Nanobody variants against an SCP2 domain-containing protein from Rhodococcus opacus

This site asks a binder to cover nonpolar surface without stranding the charges around it. On the target, an SCP2 domain-containing protein from Rhodococcus opacus, hydrophobic side chains from strands and helices lie close to lysines and an acidic loop. None of the binders here has been made or tested, so all structures and binding effects are predictions.

Target sequence: MSLSFFSQEWCDAAKAVVNANEEMQRGFDDPASFTNRMALGTLDRDDLITHVEWKAGQIVSWTPAQSYDDDLFLIVGAALPTWRECADGVSEGKKLLMAGRLKLVKGPLAAAISNADALNSFLRSWGQIDTDWNV

Starting nanobody: QVQLVETGGGLVQPGGSLKLSCAASGSGSPGFDPGWYRQAPGKQRELVATMYDDGGTFSEDSVKGRFTISRDNAKNTVYLQMNSLKPEDTAVYYCNAAFYGGGITDYWGQGTQVTVSS

Here is the predicted structure of the unmutated complex.
């Protein structure tokens, strides 16, 4: 059975897949220092928000949210079809940032660029999840 | 609802300068991270420069040292100072801002043409 995109069940599956991704680990500028809380949101969809907590390049918590917390290091947004393109491996996250289709709505773009290989691997690994995109 | 209007484009010779303005109007939230993008004929739109919420800035490698983004909060206006212009800078320049509150909403201006030729 497919998992609804950004549901708690989806986030649990995604966390497991991402934390097992060695290519992503090699893509970080410095994985030992990548410790923060961030959000992934969806353009014009306030029902499709998740918070991700990172510790030393590993996800320790990934949960759906009703809003954005005040203390987030990064907020990244995209339209739902753009999230799907990333998961399907059709588009690279760095290229989507440069085109304005993947939005860094809060936080330093330079930090996202320095970890661009990790970002690409992170989003591509979502393709291992049997996702229901009809959300 | 936010509206973004770009001005300051035009025709300029190589080596010249232009200053683009992006005026924001309507109801908005503090913490907009504005950016300038450009799209040349036959190419994908690309980020040119952006400001972070901490006051820092980023410029794409091909324009570093030549283009500077700045903001006048009293006028609700974002600027792009473009110096040492090259024919490769010819494009439509777009202002962009994203608002986050109960969701993410993306605003784009209609664009202003910059043409660099002799």
């Amino acid at each position: 059975m497919s998992l609804s995109f950004f549901s708690q069940e989806w986030c649990d599956a995604a966390k497991a897949v991402v934390n097992a991704n060695e290519e992503m680990q090699r893509g970080f500028d410095d994985p030992a220092s990548f410790t923060n809380r961030m959000a992934l949101g969806t353009l014009d969809r306030d029902d499709l928000i998740t918070h991700v907590e990172w510790k030393a390049g590993q996800i320790v918590s990934w949960t759906p949210a009703q809003s954005y917390d005040d203390d987030l290091f990064l907020i990244v947004g995209a339209a739902l079809p753009t999230w799907r393109e990333c998961a399907d491996g059709v588009s690279e996250g760095k290229k989507l940032l440069m085109a304005g289709r993947l939005k860094l709505v809060k936080g330093p773009l330079a930090a996202a660029i320095s970890n661009a290989d990790a970002l690409n691997s992170f989003l591509r690994s979502w393709g291992q999840i049997d996702t229901d995109w009809n959300v | 609802q936010v509206q973004l209007v770009e001005t300051g484009g035009g025709l300029v010779q190589p080596g010249g300068s232009l200053k683009l303005s992006c005026a924001a109007s309507g109801s908005g939230s503090p913490g907009f991270d504005p950016g300038w993008y450009r799209q040349a004929p036959g190419k994908q739109r690309e980020l040119v420069a952006t400001m972070y919420d901490d006051g820092g800035t980023f410029s794409e490698d091909s324009v570093k040292g030549r283009f500077t983004i700045s903001r006048d909060n009293a006028k609700n206006t974002v600027y792009l100072q473009m110096n040492s212009l090259k024919p490769e800078d010819t494009a439509v320049y777009y202002c962009n801002a994203a608002f986050y509150g109960g969701g993410i909403t993306d605003y784009w201006g209609q664009g202003t043409q910059v043409t660099v030729s002799s």

Numbering is sequential along each chain, with no antibody scheme applied. At the start, the binder's framework residues Tyr37 and Leu47 cover target Met98 to Gly100, its CDR2 meets target Leu109, and its CDR3 lies across the strands and the acidic loop. Each variant is built on, and compared with, the best design so far, called the incumbent.

The first variant changes Tyr52 to Phe and Tyr100 to Ala. Tyr52, in CDR2, rests on target Leu109, while Tyr100, in CDR3, covers target Ile75, Val105 and Lys106. For this pair, the predicted binding verdict is unfavorable, and the starting design stays. Phe52 still meets Leu109, but Ala100 reaches only target Tyr68 and Ile75. Lost ring coverage is a plausible cost, though the missing hydroxyl at position 52 could also matter.

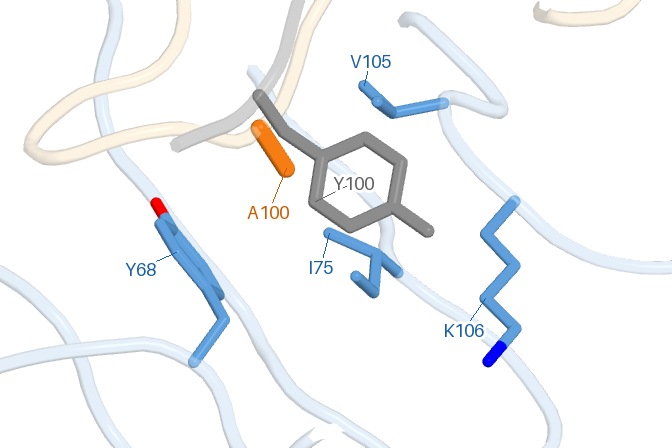
Tyr100 to Ala near target Tyr68, Ile75, Val105 and Lys106, with the old side chain gray, the new one orange and target residues blue. Dashes in these pictures mark polar contacts in a single prediction; a bond that most other predictions lack is treated as absent in the text.

Asp53 to Glu lengthens a CDR2 side chain that only grazes target Lys106 and Gly107. Calculations indicate that the mutation is neutral toward complex formation, and it is not kept. Glu53 makes no lasting contact, so extra reach apparently does not recruit the lysine.

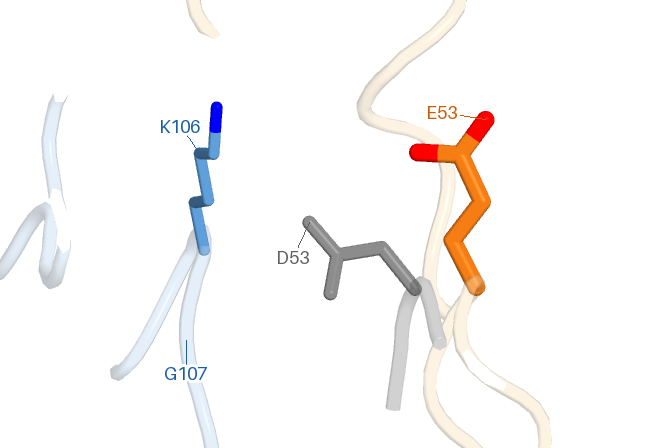
Asp53 to Glu beside target Lys106 and Gly107.

Asp33 to Asn and Asn96 to Gln come together. Asp33, in CDR1, brushes target Leu104, Val105 and Lys106, and Asn96, in CDR3, hydrogen-bonds to target Lys103. The pair renders the binder neither more nor less potent in the prediction, and is set aside. Asn33 gains a hydrogen bond to the Leu104 backbone, while Gln96 keeps only a faint contact with Lys103. One bond may be paying for the other.

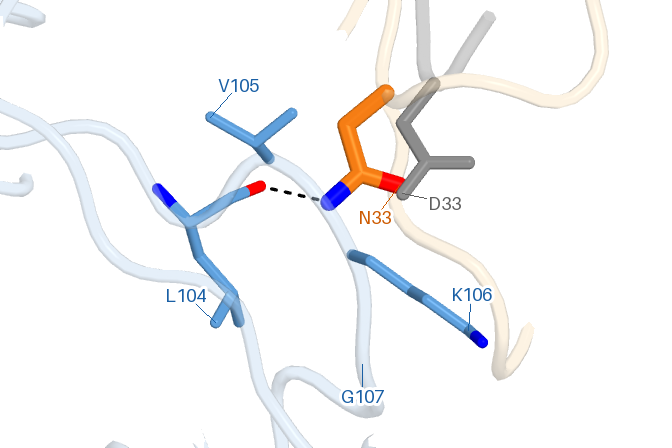
Asp33 to Asn beside target Leu104, Val105, Lys106 and Gly107.

Another variant combines Tyr100 to Ser with Ile104 to Tyr. Tyr100 covers target Ile75, Val105 and Lys106. Ile104, also in CDR3, sits among target Gly41, Leu43, Tyr68 and Val105 and forms a backbone hydrogen bond with target Asp44. Relative to the incumbent, this is an equivalent binder as modelled, so neither mutation is kept. Ser100 falls out of contact, while Tyr104 retains the backbone bond and lies against target Thr42, Leu43, Gly77, Lys103 and Val105. The new ring may offset the lost one.

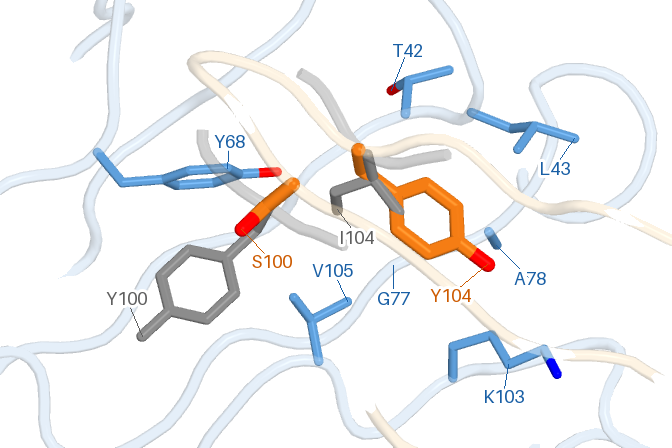
Ile104 to Tyr and Tyr100 to Ser, with target Thr42, Leu43, Tyr68, Gly77, Ala78, Lys103 and Val105.

Asn96 to Gln is then made alone, lengthening the amide that bonds to target Lys103. The takeaway is that predicted binding deteriorates, and Asn96 stays. The variant cannot be placed reliably on the target, so its contacts are uncertain. Together with the earlier pairing, this suggests that the shorter amide fits better and that Asn33 compensates when both are changed.

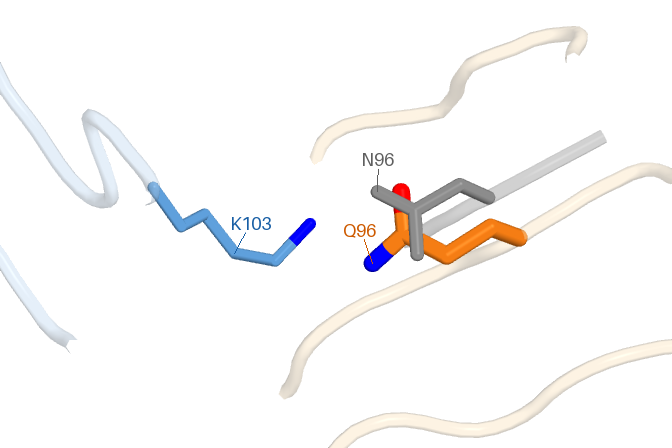
Asn96 to Gln with target Lys103.

Asp33 to Gln is paired with Tyr52 to Leu. Asp33 skims target Leu104 to Lys106, and Tyr52 leans on target Leu109. Computed engagement of the target persists essentially unchanged, as does the incumbent. Gln33 touches the same stretch and Gly107 only lightly, and Leu52 keeps the Leu109 contact. In this setting an aliphatic side chain seems adequate for covering that leucine.

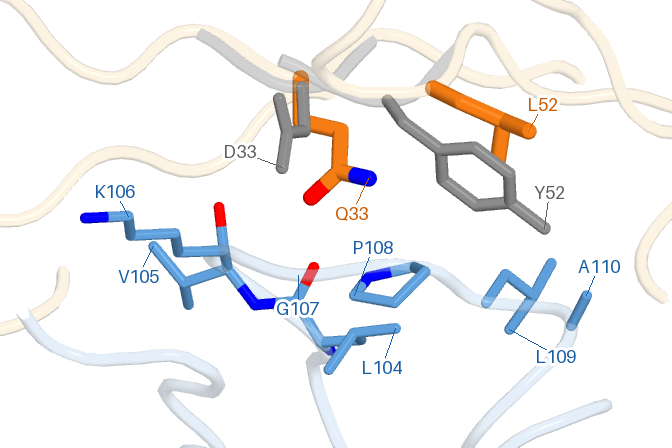
Asp33 to Gln and Tyr52 to Leu along target Leu104 to Ala110.

Thr50 to Arg puts a long cation in CDR2, where the threonine has a marginal contact with target Leu109. The predicted verdict is neutral, and Thr50 remains. Arg50 brushes target Leu97, Met98, Gly100 and Lys103, none of which offers an acidic side chain, which probably explains why it adds nothing.

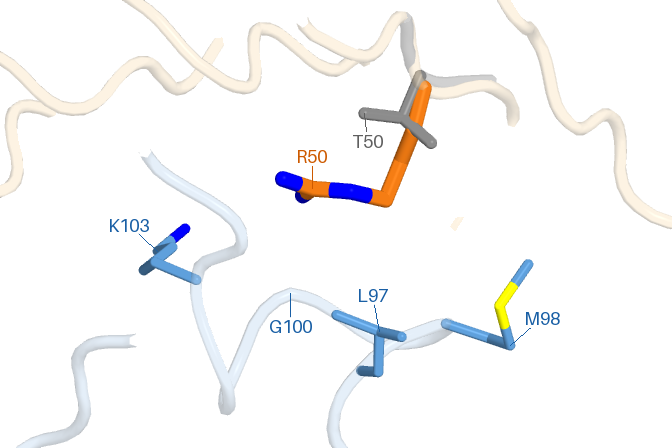
Thr50 to Arg near target Leu97, Met98, Gly100 and Lys103, with the old binder laid onto the new pose.

Ile104 to Lys brings a charge to the CDR3 position surrounded by target Gly41, Leu43, Tyr68 and Val105. Calculations indicate that this strongly disfavors complex formation, and it is dropped. No trustworthy binding arrangement emerges. The likely problem is the cost of stripping water from an ammonium group in a largely nonpolar pocket, which has accommodated both isoleucine and tyrosine.

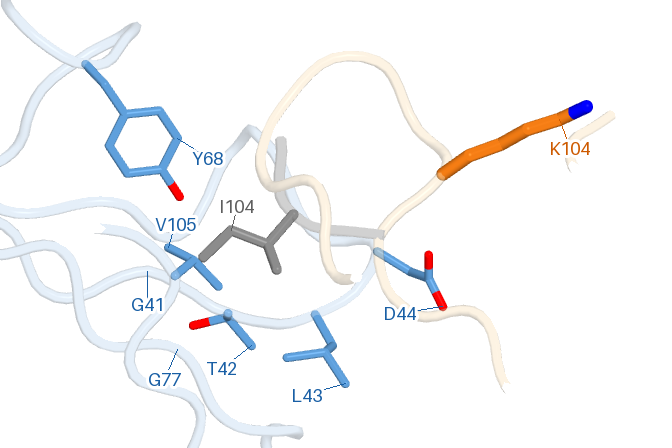
Ile104 to Lys, laid onto the earlier design's pose, among target Gly41, Thr42, Leu43, Asp44, Tyr68, Gly77 and Val105.

Thr105 to Arg places a positive charge one residue along CDR3, where the threonine just reaches target Asp44. This renders the binder more potent in the prediction, and the variant becomes the incumbent. Arg105 forms salt bridges with target Asp44 and Asp46, the likely source of the gain. Elsewhere, binder Phe99 settles on target Tyr68 and Val105, binder Tyr52 reaches target Gly107, and binder Tyr100 loses its three partners. Unlike position 104, this position appears to give a cation direct access to carboxylates.

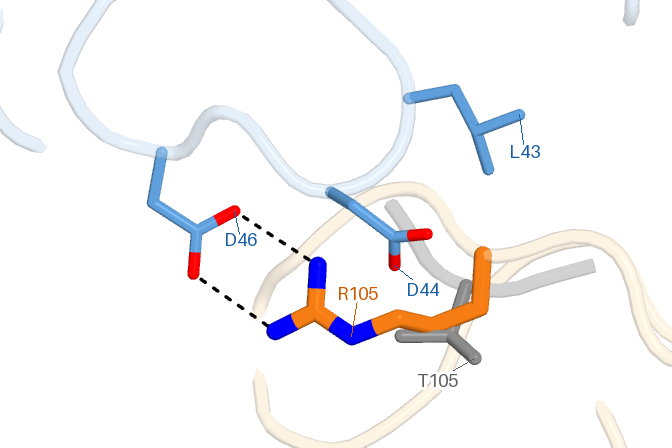
Thr105 to Arg beside target Leu43, Asp44 and Asp46.

Phe58 to Tyr adds a hydroxyl to a CDR2 ring lying on target Met98 and Leu109. Against the incumbent, the result is an equivalent binder by calculation, and it is not adopted. Tyr58 keeps both contacts and extends to target Ile113. Either ring seems able to cover this helical patch.

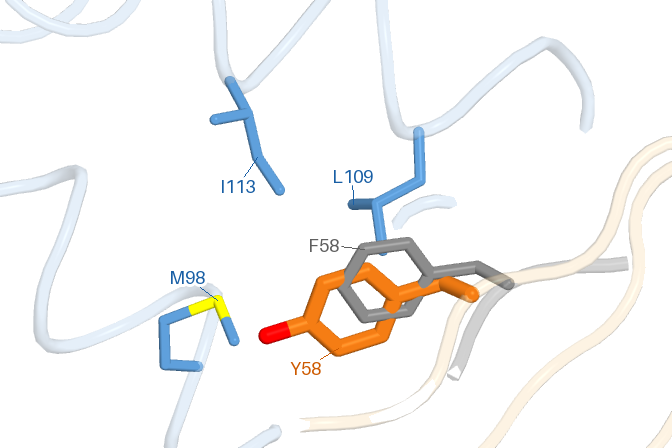
Phe58 to Tyr against target Met98, Leu109 and Ile113.

Gly103 to Asp alters a CDR3 residue in glancing contact with target Asp46 and Tyr68. Here the takeaway is that modelled binding deteriorates, so the glycine stays. Asp103 has the same faint contacts, but binder Arg105 loses its bridge to Asp46, and binder Tyr52 leaves target Leu104 and Gly107. A carboxylate so near the acidic loop may be repelled, and replacing glycine may also restrict the backbone.

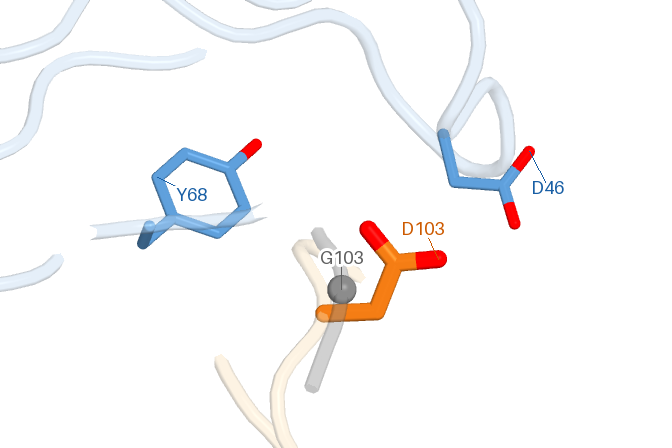
Gly103 to Asp near target Asp46 and Tyr68.

Ile104 to Met tries an unbranched side chain where isoleucine now contacts target Gly41, Leu43, Tyr68, Gly77 and Val105 and bonds to the Asp44 backbone. Predicted engagement stays level, and the isoleucine is retained. Met104 preserves all of these, adding a contact with target Thr42 and a backbone hydrogen bond to target Asp46. The pocket evidently accepts different uncharged shapes, although a longer list of contacts need not bring a benefit.

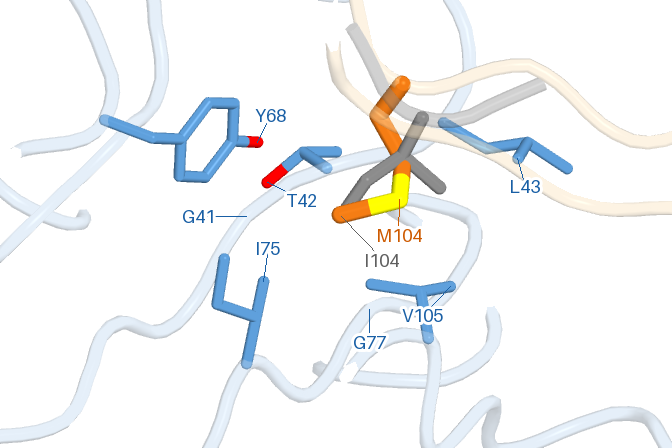
Ile104 to Met among target Gly41, Thr42, Leu43, Tyr68, Ile75, Gly77 and Val105.

Phe99 to Asp replaces the CDR3 ring resting on target Tyr68 and Val105. The computed verdict is unfavorable, and Phe99 is kept. Asp99 holds no contact, and binder Ala98 slips off target Lys103. Binder Tyr100 returns to target Ile75, Val105 and Lys106, but that apparently cannot make up for trading a hydrophobic ring for an unpaired charge.

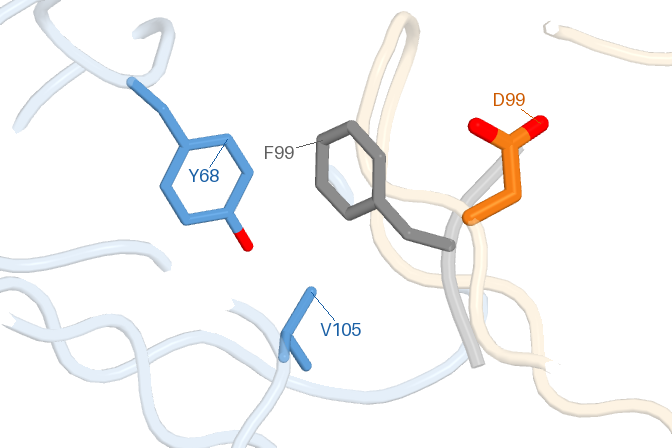
Phe99 to Asp beside target Tyr68 and Val105.

Phe58 to Tyr is next combined with Ile104 to Phe. Phe58 covers target Met98 and Leu109, and Ile104 fills the pocket by target Leu43, Tyr68 and Val105. Calculations indicate that the pair favors complex formation, and both mutations enter the incumbent. Tyr58 lies on target Leu109 and Ile113. Phe104 keeps the backbone bond to target Asp44 and spreads over target Thr42, Leu43, Gly77, Ala78, Lys103 and Val105. Binder Tyr100 regains target Ile75 and Val105, and binder Tyr52 bonds to the backbone of target Ala110. Since Tyr58 alone is neutral, a broad, rigid ring at 104 is the likelier contributor, though the two may cooperate.

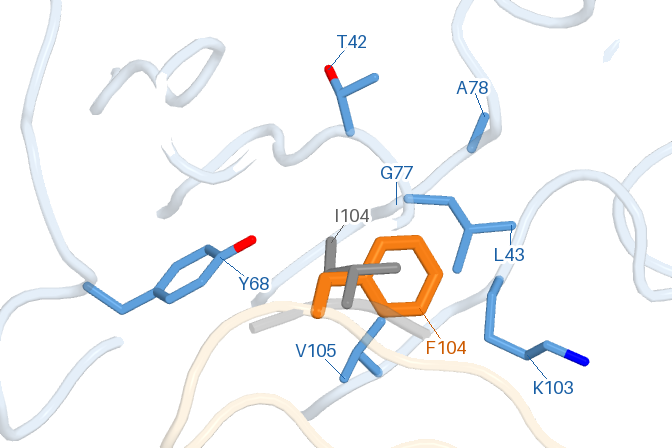
Ile104 to Phe among target Thr42, Leu43, Tyr68, Gly77, Ala78, Lys103 and Val105.

Phe32 to Asp in CDR1 and Gly101 to Arg in CDR3 change two residues with no persistent hold on the target. Together they render the binder more potent as modelled, and both are carried forward. Asp32 grazes target Val105 and Arg101 grazes target Asp70, while binder Asp33 closes on Val105 and binder Tyr37 gains a hydrogen bond to target Lys103. Attraction to Asp70 or a shift in the loops could help, but neither mutation can be credited separately.

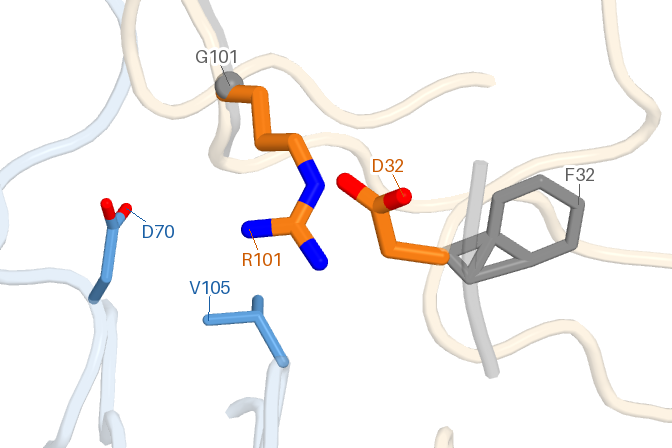
Phe32 to Asp and Gly101 to Arg, with target Asp70 and Val105.

Asp106 to Gly removes a CDR3 carboxylate that at this stage only lightly touches target Leu43, Gly100 and Lys103. Relative to the incumbent, the variant is predicted to be a poorer binder, and it is discarded. Gly106 skims Leu43 alone. Binder Asp33 takes up a salt bridge with Lys103, but framework Gln44 and Arg45 lose their hold on target Ala99. Asp106, which bridges to Lys103 in the starting design, may both balance that charge and steady the base of CDR3.

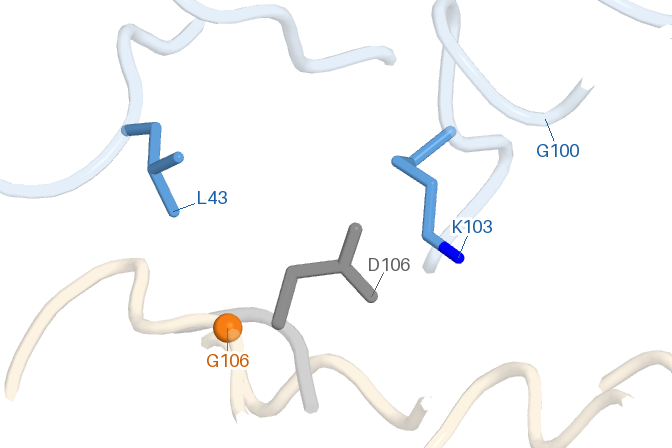
Asp106 to Gly near target Leu43, Gly100 and Lys103.

Pro34 to Met changes a CDR1 residue that stands clear of the target. The takeaway is that predicted binding improves, and this variant becomes the incumbent. Met34 makes no stable contact either, so direct interactions do not explain the result. Binder Tyr52 trades its contacts with target Pro108 and the Leu109 and Ala110 backbone for a hydrogen bond to the target Leu104 backbone and contact with Val105. Removing the proline may let neighboring loops settle differently.

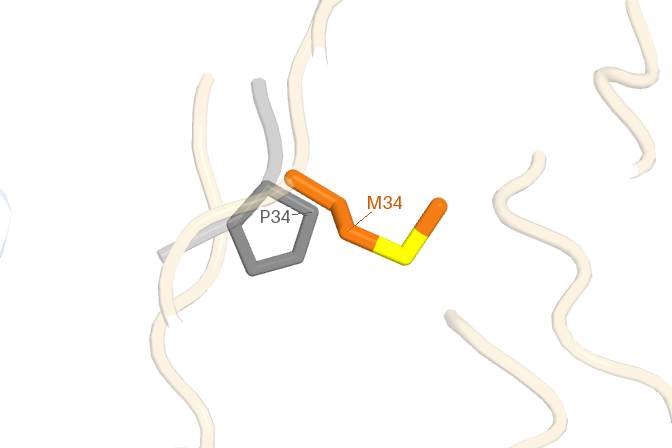
Pro34 to Met, with no target residue close enough to be drawn.

Tyr58 to Thr is combined with Gly102 to Phe. Tyr58 covers target Leu109, Ala110 and Ile113, while Gly102, in CDR3, brushes target Asp46. Computed engagement wanes, and the incumbent stands. Thr58 reaches only Leu109, Phe102 still just skims Asp46, and binder Tyr52 loses target Leu104 and Val105. Uncovering the helix is a likely cost, but a bulky replacement for glycine could share the blame.

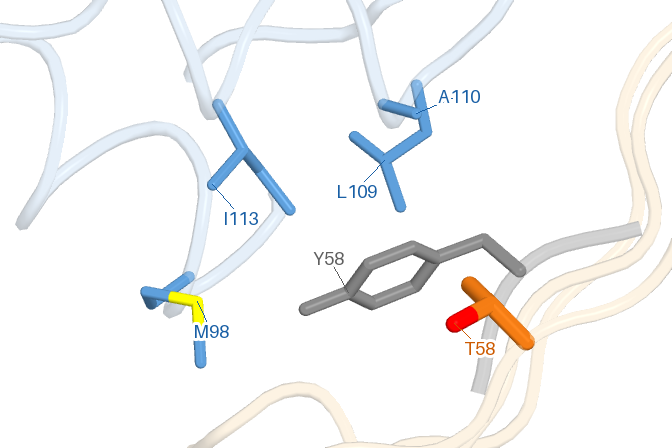
Tyr58 to Thr against target Met98, Leu109, Ala110 and Ile113.

The best design overall carries Phe32 to Asp, Pro34 to Met, Phe58 to Tyr, Gly101 to Arg, Ile104 to Phe and Thr105 to Arg. It is predicted to bind far better than the starting nanobody, with a confidently modelled interface.

Final nanobody: QVQLVETGGGLVQPGGSLKLSCAASGSGSPGDDMGWYRQAPGKQRELVATMYDDGGTYSEDSVKGRFTISRDNAKNTVYLQMNSLKPEDTAVYYCNAAFYRGGFRDYWGQGTQVTVSS

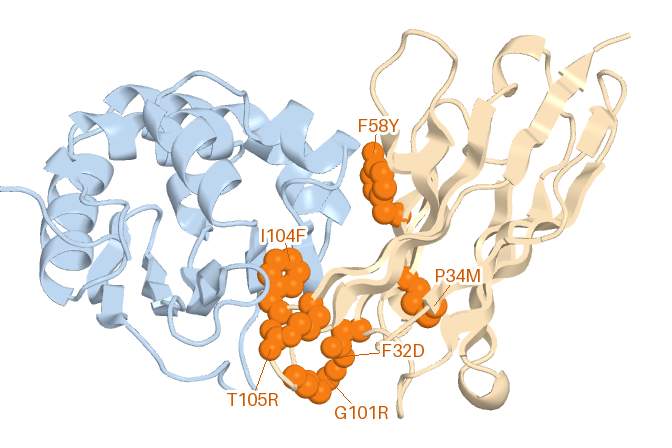
The final complex, with the target pale blue, the binder pale orange and the side chains that differ from the start as orange spheres.

Against this target, the predictions favor a large hydrophobic residue at binder position 104, best represented by Phe, filling the pocket around target Leu43, Gly77 and Val105 while its backbone bonds to target Asp44. Next to it they favor Arg105, paired with target Asp44 and Asp46. Target Lys103 is met by binder Asn96, Asp106 and Tyr37. Aromatic side chains at binder 99 and 100 suit the surface around target Tyr68, Ile75 and Val105, while Tyr52 and a ring at 58 cover the area around target Leu109. The framework completes the interface, with Tyr37, Gln44, Arg45, Leu47 and Trp108 along target Lys95 to Gly100. Met34 and the Asp32 and Arg101 pair are also favored, for less certain reasons. The predictions argue against lysine at binder 104, aspartate at 99 or 103, lengthening Asn96 alone and reducing Asp106 to glycine. More tentatively, they discourage shrinking the rings at 58 or 100 without replacing the coverage they provide.